The target is the protein component of ribonuclease P, the enzyme that trims the 5′ leader from precursor tRNA. The site spans several strands, the loops beside them and a few helical residues.

Target sequence: MLPAANRMRRSDEFARTFRRGTRRGTRRLVVHAATTDAGEPPRVGFVVSKAVGGAVVRNRVKRRLRAVLMHRVTDLLPGTLVVVRALPPSANATSAELERDVDGSLTSLGLRAKVVPAR

Starting nanobody (VHH) sequence: QVQLQESGGGLVQPGGSLRLSCAASGFTFSKSAMNWVRQAPEKGLEWVSAISSDGSSSYYKDSVKGRFTVSRDNAKNTLYLQMNSLKPEDAAQYYCAKIEQTKEGIKVYRGQGTQVTVSS

At the start, the binder's CDR3 lies along target Thr22, Arg24 and Thr35 and reaches the target's hydrophobic Leu77, Leu109 and Leu111. CDR1 and CDR2 face the target loop from Asp37 to Pro41, and framework Trp47 rests on target Pro78. All structures and changes in binding are computed, and none has been checked by experiment. Each round modifies the template, the best design up to that point.

## Round 1: positions 59 and 100

Substituting Tyr59 to Leu in CDR2 and Glu100 to Gln in CDR3 is computed to be favorable. Leu59 keeps the tyrosine's contacts with target Gly39, Glu40 and Pro41 and adds Pro78, whose nonpolar ring plausibly suits an aliphatic side chain. Glu100 only grazes target Thr35, and Gln100 has no stable partner. The binder also shifts, bringing its Trp47 onto target Leu77 and its Ala50 onto target Pro78. Both substitutions enter the template.

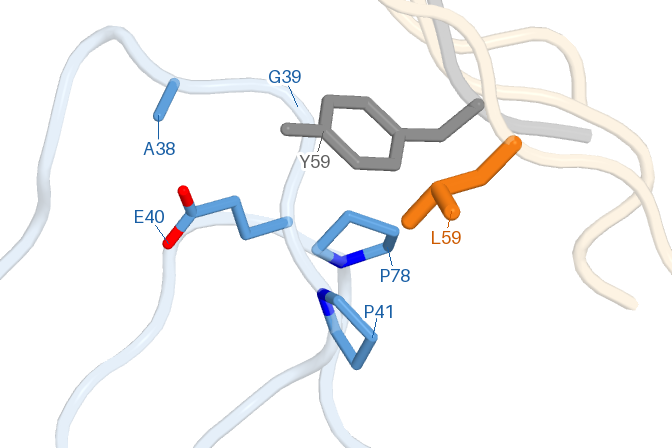
Tyr59 to Leu, with the old side chain in gray, the new one in orange, and target Gly39, Glu40, Pro41 and Pro78 in blue. Here and below, any dashes link polar atoms that lie close in one sampled model; the text counts only contacts that most of the models share.

## Round 2: positions 101 and 105

With Gln101 to Thr and Gly105 to Lys, both in CDR3, the design is predicted to bind more tightly. Gln101 hydrogen-bonds to the backbone of target Arg20 and Thr35, whereas the shorter Thr101 sits against target Gly21 and bonds to both the backbone and side chain of Thr35. Lys105 lies against target Leu109, which glycine hardly reaches. Either change could account for the gain, and both are carried forward.

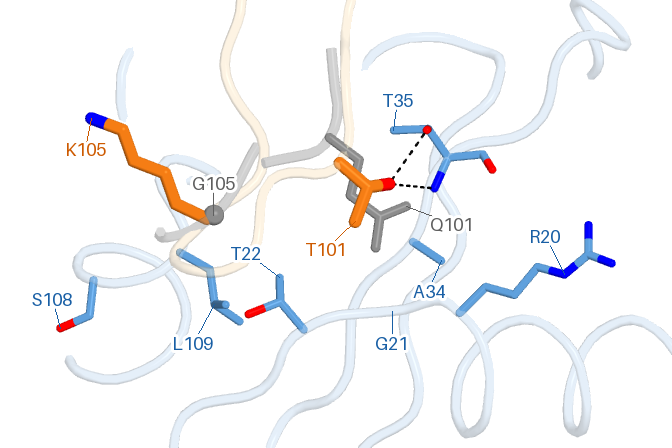
Gln101 to Thr and Gly105 to Lys, with target Arg20, Gly21, Thr35 and Leu109.

## Round 3: positions 59 and 101

Leu59 to Tyr and Thr101 to Gln restore the starting residues, and the pair comes out behind in the prediction. Tyr59 covers target Gly39 to Pro41 but leaves Pro78. Gln101 bonds to target Arg20, Thr22 and the Thr35 backbone but gives up the Thr35 side chain. Either loss may matter, and the template stands.

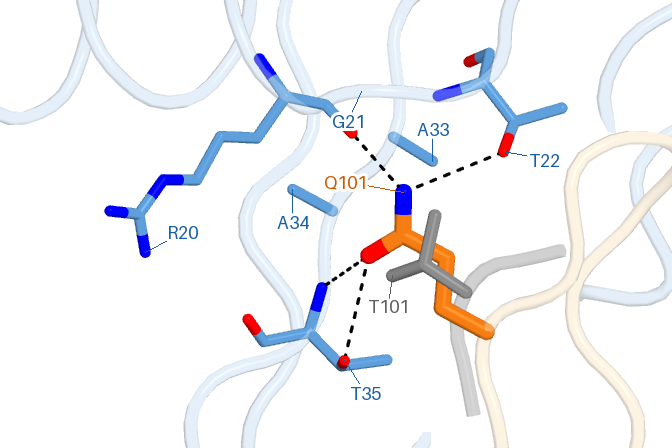
Thr101 to Gln, with target Arg20, Thr22, Ala34 and Thr35.

## Round 4: position 59

Leu59 to Tyr alone makes the design less likely to bind, by the model. In the template, leucine bridges target Pro41 and Pro78, which belong to separate loops, while tyrosine engages only target Gly39 to Pro41. This isolates a preference for leucine, probably because of that bridge, and Leu59 stays.

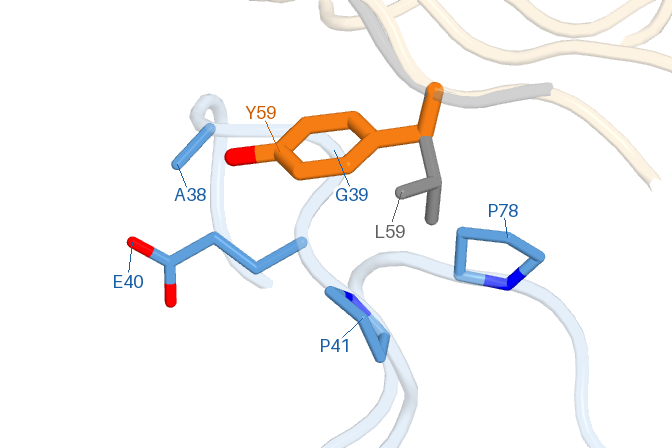
Leu59 to Tyr, with target Gly39, Glu40, Pro41 and Pro78.

## Round 5: positions 35 and 100

Asn35 to Tyr in CDR1, together with Gln100 to Ala in CDR3, is computed to be unfavorable. Binder Asn35 scarcely meets target Pro78, whereas tyrosine presses against it and bonds to its backbone. Position 100 remains marginal, but binder Ile99 loses target Gly79 and Thr80, suggesting that the bulky ring may disturb nearby packing. Neither substitution is kept.

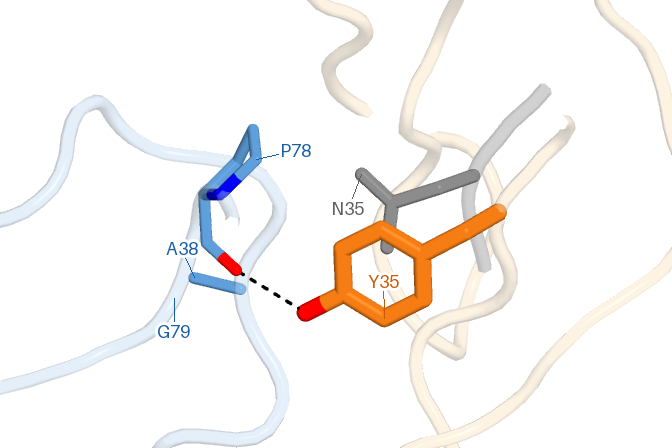
Asn35 to Tyr, with target Ala38, Pro78 and Gly79.

## Round 6: positions 59 and 105

The variant with Leu59 to Met and Lys105 to Tyr falls far behind in the prediction. It cannot be placed reliably on the target, so no new contacts explain the result. Flexible methionine might bridge target Pro41 and Pro78 poorly, or tyrosine might crowd target Leu109. The template is unchanged.

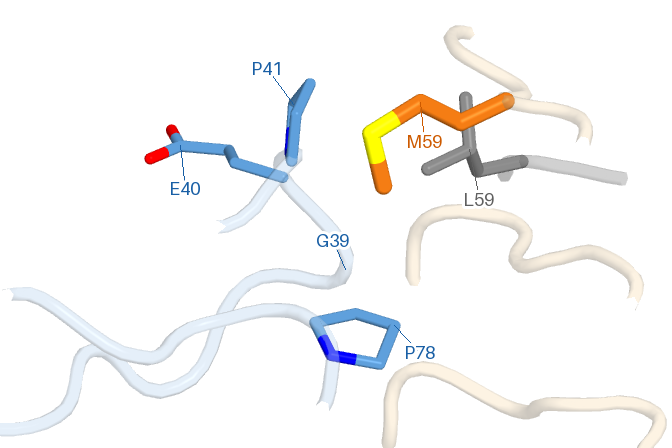
Leu59 to Met, with target Gly39, Glu40, Pro41 and Pro78.

## Round 7: position 99

Ile99 to Asp in CDR3 leaves the design much less likely to bind, by the model. Isoleucine nestles among target Thr35, Leu77, Gly79 and Thr80, whereas the aspartate variant has no dependable binding orientation. The likely cause is the cost of burying a charge against a partly nonpolar surface. The substitution is dropped.

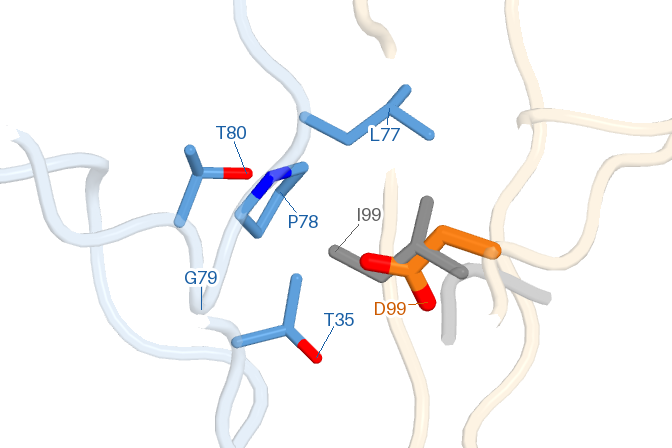
Ile99 to Asp, with target Thr35, Leu77, Gly79 and Thr80.

## Round 8: positions 33 and 105

Combining Ala33 to Gln in CDR1 with Lys105 to Leu in CDR3 gives weaker predicted binding. Binder Ala33 touches target Asp37, and glutamine keeps that contact while adding hydrogen bonds to the backbone of target Gly39 and Pro78. Leu105 meets target Leu109 as lysine does. These contacts do not explain the decline, and the template stands.

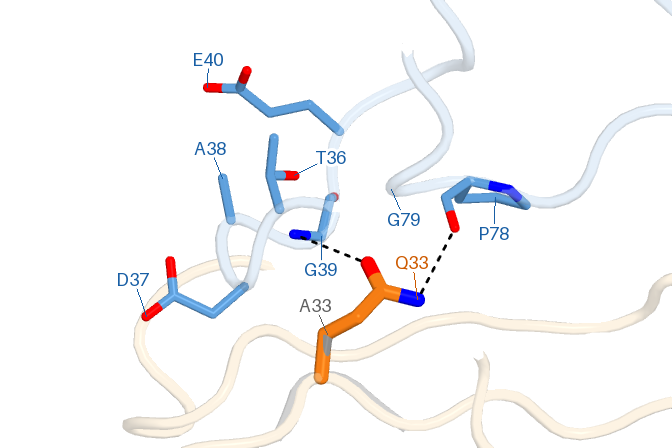
Ala33 to Gln, with target Asp37, Gly39 and Pro78.

## Round 9: positions 52 and 57

In CDR2, Ser52 to Ile and Ser57 to Arg are together computed to be unfavorable. Ile52 extends the serine's contact from target Ala38 to Asp37. Arg57 retains a bond to the target Ala38 backbone and adds a salt bridge with target Glu40. However, binder Ser53 loses its main-chain hydrogen bond with target Asp37, perhaps because the larger residues alter how the loops meet. Both serines stay.

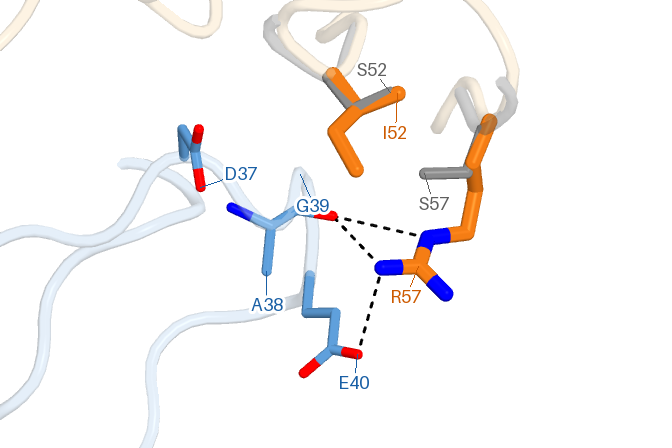
Ser52 to Ile and Ser57 to Arg, with target Asp37, Ala38 and Glu40.

## Round 10: positions 33 and 53

With Ala33 to Val in CDR1 and Ser53 to Arg in CDR2, the design is predicted to bind far more weakly. Val33 reaches target Ala38 as well as Asp37. Arg53 trades the main-chain bond with target Asp37 for a salt bridge, and binder Ser52 loses target Ala38. Charge pairing may be a poor replacement for close backbone fit, although valine could share the blame. Neither is retained.

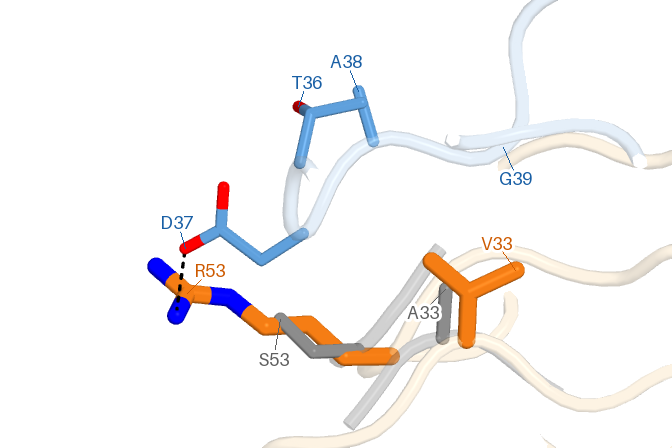
Ala33 to Val and Ser53 to Arg, with target Asp37 and Ala38.

## Round 11: position 99

Ile99 to Leu in CDR3 comes out ahead in the prediction. Leucine keeps target Thr35 and Leu77 but no longer touches Gly79 or Thr80, so the contacts alone do not explain the gain. Moving the branch away from the backbone may ease the fit while preserving the hydrophobic character that aspartate lacks. Leu99 joins the template.

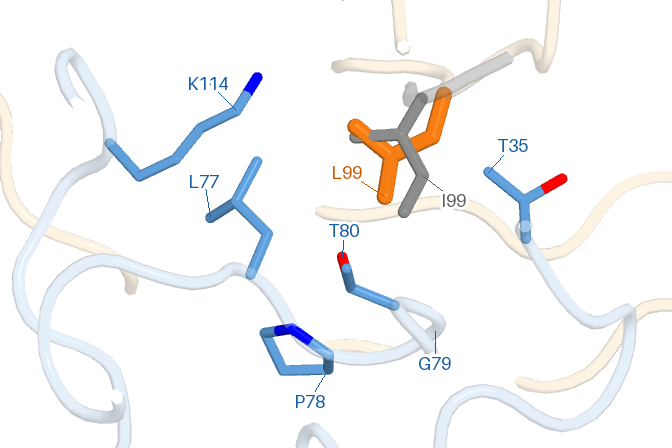
Ile99 to Leu, with target Thr35, Leu77, Gly79 and Thr80.

## Round 12: position 106

Ile106 to Met in CDR3 is computed to be strongly unfavorable. Both residues contact target Ala33, Ala34, Thr35 and Leu111 and pair with the target Leu109 backbone. Nearby, binder Leu99 moves from target Thr35 to Gly79, and binder Thr101 loses its bond to the target Thr35 side chain. The longer methionine apparently unsettles its neighbors, and Ile106 remains.

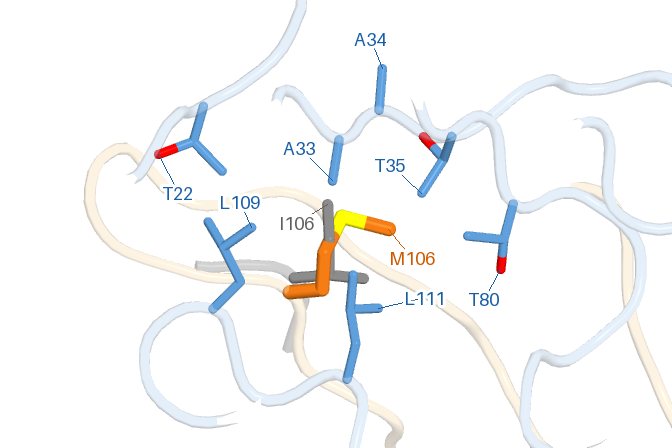
Ile106 to Met, with target Ala33, Thr35, Leu109 and Leu111.

## Round 13: positions 59 and 101

Leu59 to Tyr and Thr101 to Gln, now on the Leu99 template, give a design that is less likely to bind, by the model. Tyr59 again misses target Pro78. Gln101 bonds to target Thr22 and the backbone of Arg20, Ala33 and Thr35, but not to the Thr35 hydroxyl. The pattern echoes round 3, and the template holds.

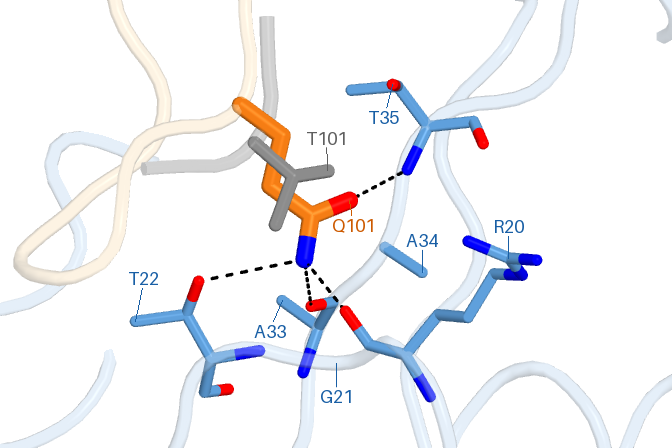
Thr101 to Gln, with target Arg20, Thr22, Ala33 and Thr35.

## Round 14: positions 32 and 105

Ser32 to His in CDR1 and Lys105 to Ser in CDR3 leave predicted binding about level. Ser32 has no lasting contact, and histidine merely brushes target Asp37. Ser105 still meets target Leu109, suggesting that lysine's length and charge are dispensable, unless the two changes offset each other. The template is retained.

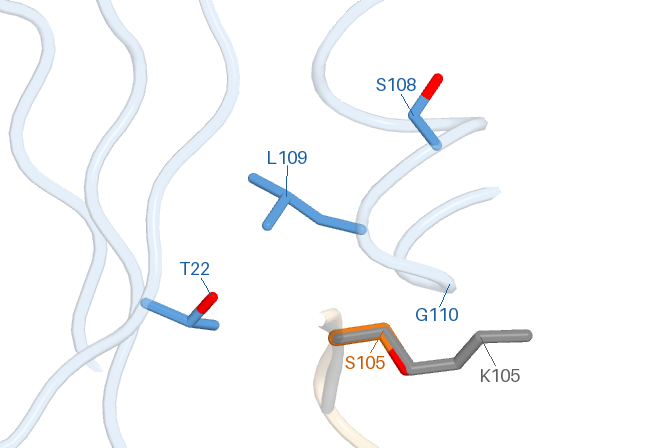
Lys105 to Ser, with target Thr22, Ser108 and Leu109.

## Round 15: positions 106 and 108

The CDR3 pair Ile106 to Val and Val108 to Tyr comes out far behind in the prediction. The smaller Val106 keeps target Thr35 and Leu111 but loses Ala33 and Ala34. Tyr108 leaves target Leu77 and only skims Val115. Poorer hydrophobic packing at either position could be responsible, and both substitutions are discarded.

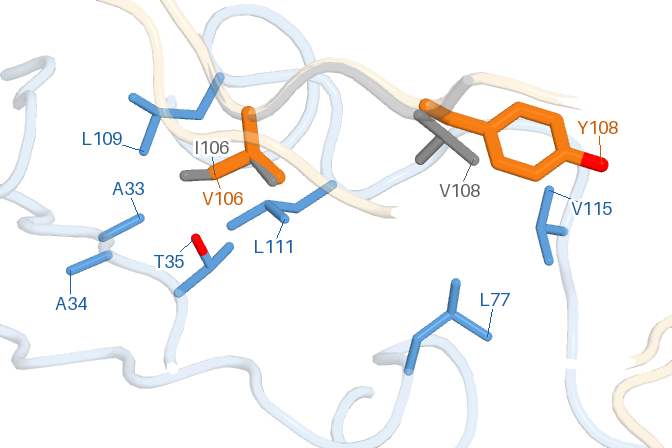
Ile106 to Val and Val108 to Tyr, with target Ala33, Ala34, Leu77, Leu111 and Val115.

## Round 16: positions 59 and 103

Leu59 to Phe in CDR2 and Lys103 to Arg in CDR3 yield a design predicted to bind more weakly. Like tyrosine, phenylalanine lies along target Gly39 to Pro41 and misses Pro78. Position 103 bonds to target Thr22 through its backbone with either side chain. The aromatic ring is the likelier cause, though it is not tested alone, and neither change is kept.

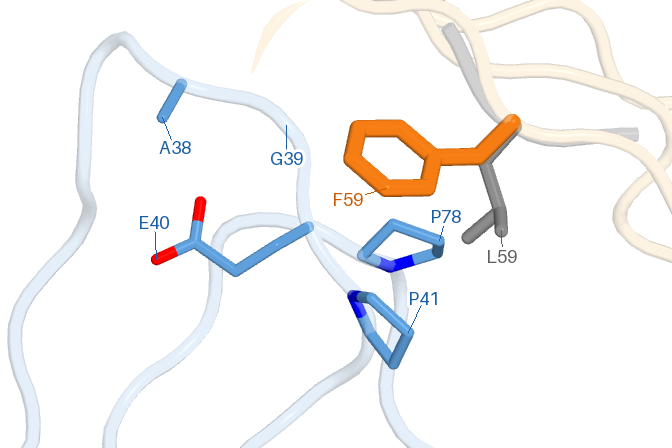
Leu59 to Phe, with target Gly39, Glu40, Pro41 and Pro78.

## Round 17: positions 35 and 50

Asn35 to Arg in CDR1 with Ala50 to Leu in CDR2 is computed to be unfavorable. Arg35 gains a bond to the target Pro78 backbone, and Leu50 keeps alanine's contacts with target Gly39 and Pro78. Binder Trp47, however, loses target Leu77, possibly because the added bulk holds the surfaces apart. The template stands.

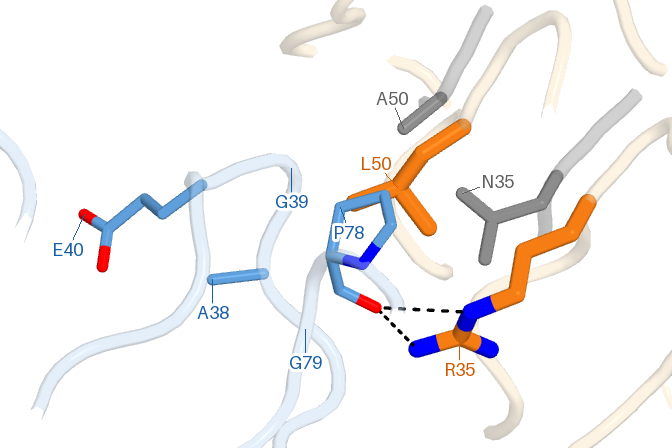
Asn35 to Arg and Ala50 to Leu, with target Gly39, Pro78 and Gly79.

## The resulting design

The best design is the template from round 11, which carries Tyr59 to Leu, Ile99 to Leu, Glu100 to Gln, Gln101 to Thr and Gly105 to Lys. It comes out far ahead of the start in the prediction, with a confidently modelled interface.

Final sequence: QVQLQESGGGLVQPGGSLRLSCAASGFTFSKSAMNWVRQAPEKGLEWVSAISSDGSSSLYKDSVKGRFTVSRDNAKNTLYLQMNSLKPEDAAQYYCAKLQTTKEKIKVYRGQGTQVTVSS

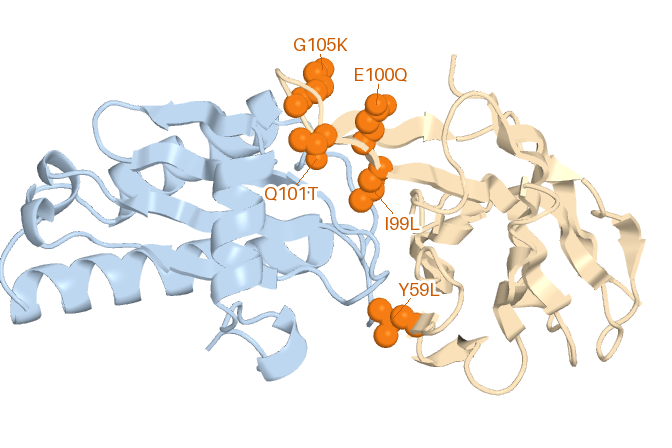
The whole final complex, with the target in pale blue, the binder in pale orange and side chains that differ from the start as orange spheres.

## What the predictions favor

The predictions favor branched aliphatic side chains on the target's nonpolar patches. Single substitutions support binder Leu59 between target Pro41 and Pro78, binder Leu99 against target Thr35 and Leu77, and binder Ile106 against target Ala33 to Thr35 and Leu111. Paired substitutions give less direct support for binder Val108 on target Leu77 and for a short hydroxyl residue, binder Thr101, bonding to target Thr35. Main-chain hydrogen bonds from binder positions 53, 103, 104 and 106 complete the modelled interface.

The model disfavors aspartate at binder position 99, methionine at 106 and aromatic rings at 59. It also appears to prefer small residues at binder positions 33, 35, 50, 52, 53 and 57, which face the target loops around Asp37 and Pro78. Although these are tested only in pairs, every variant that enlarges one comes out behind in the prediction, even when it adds a hydrogen bond or salt bridge.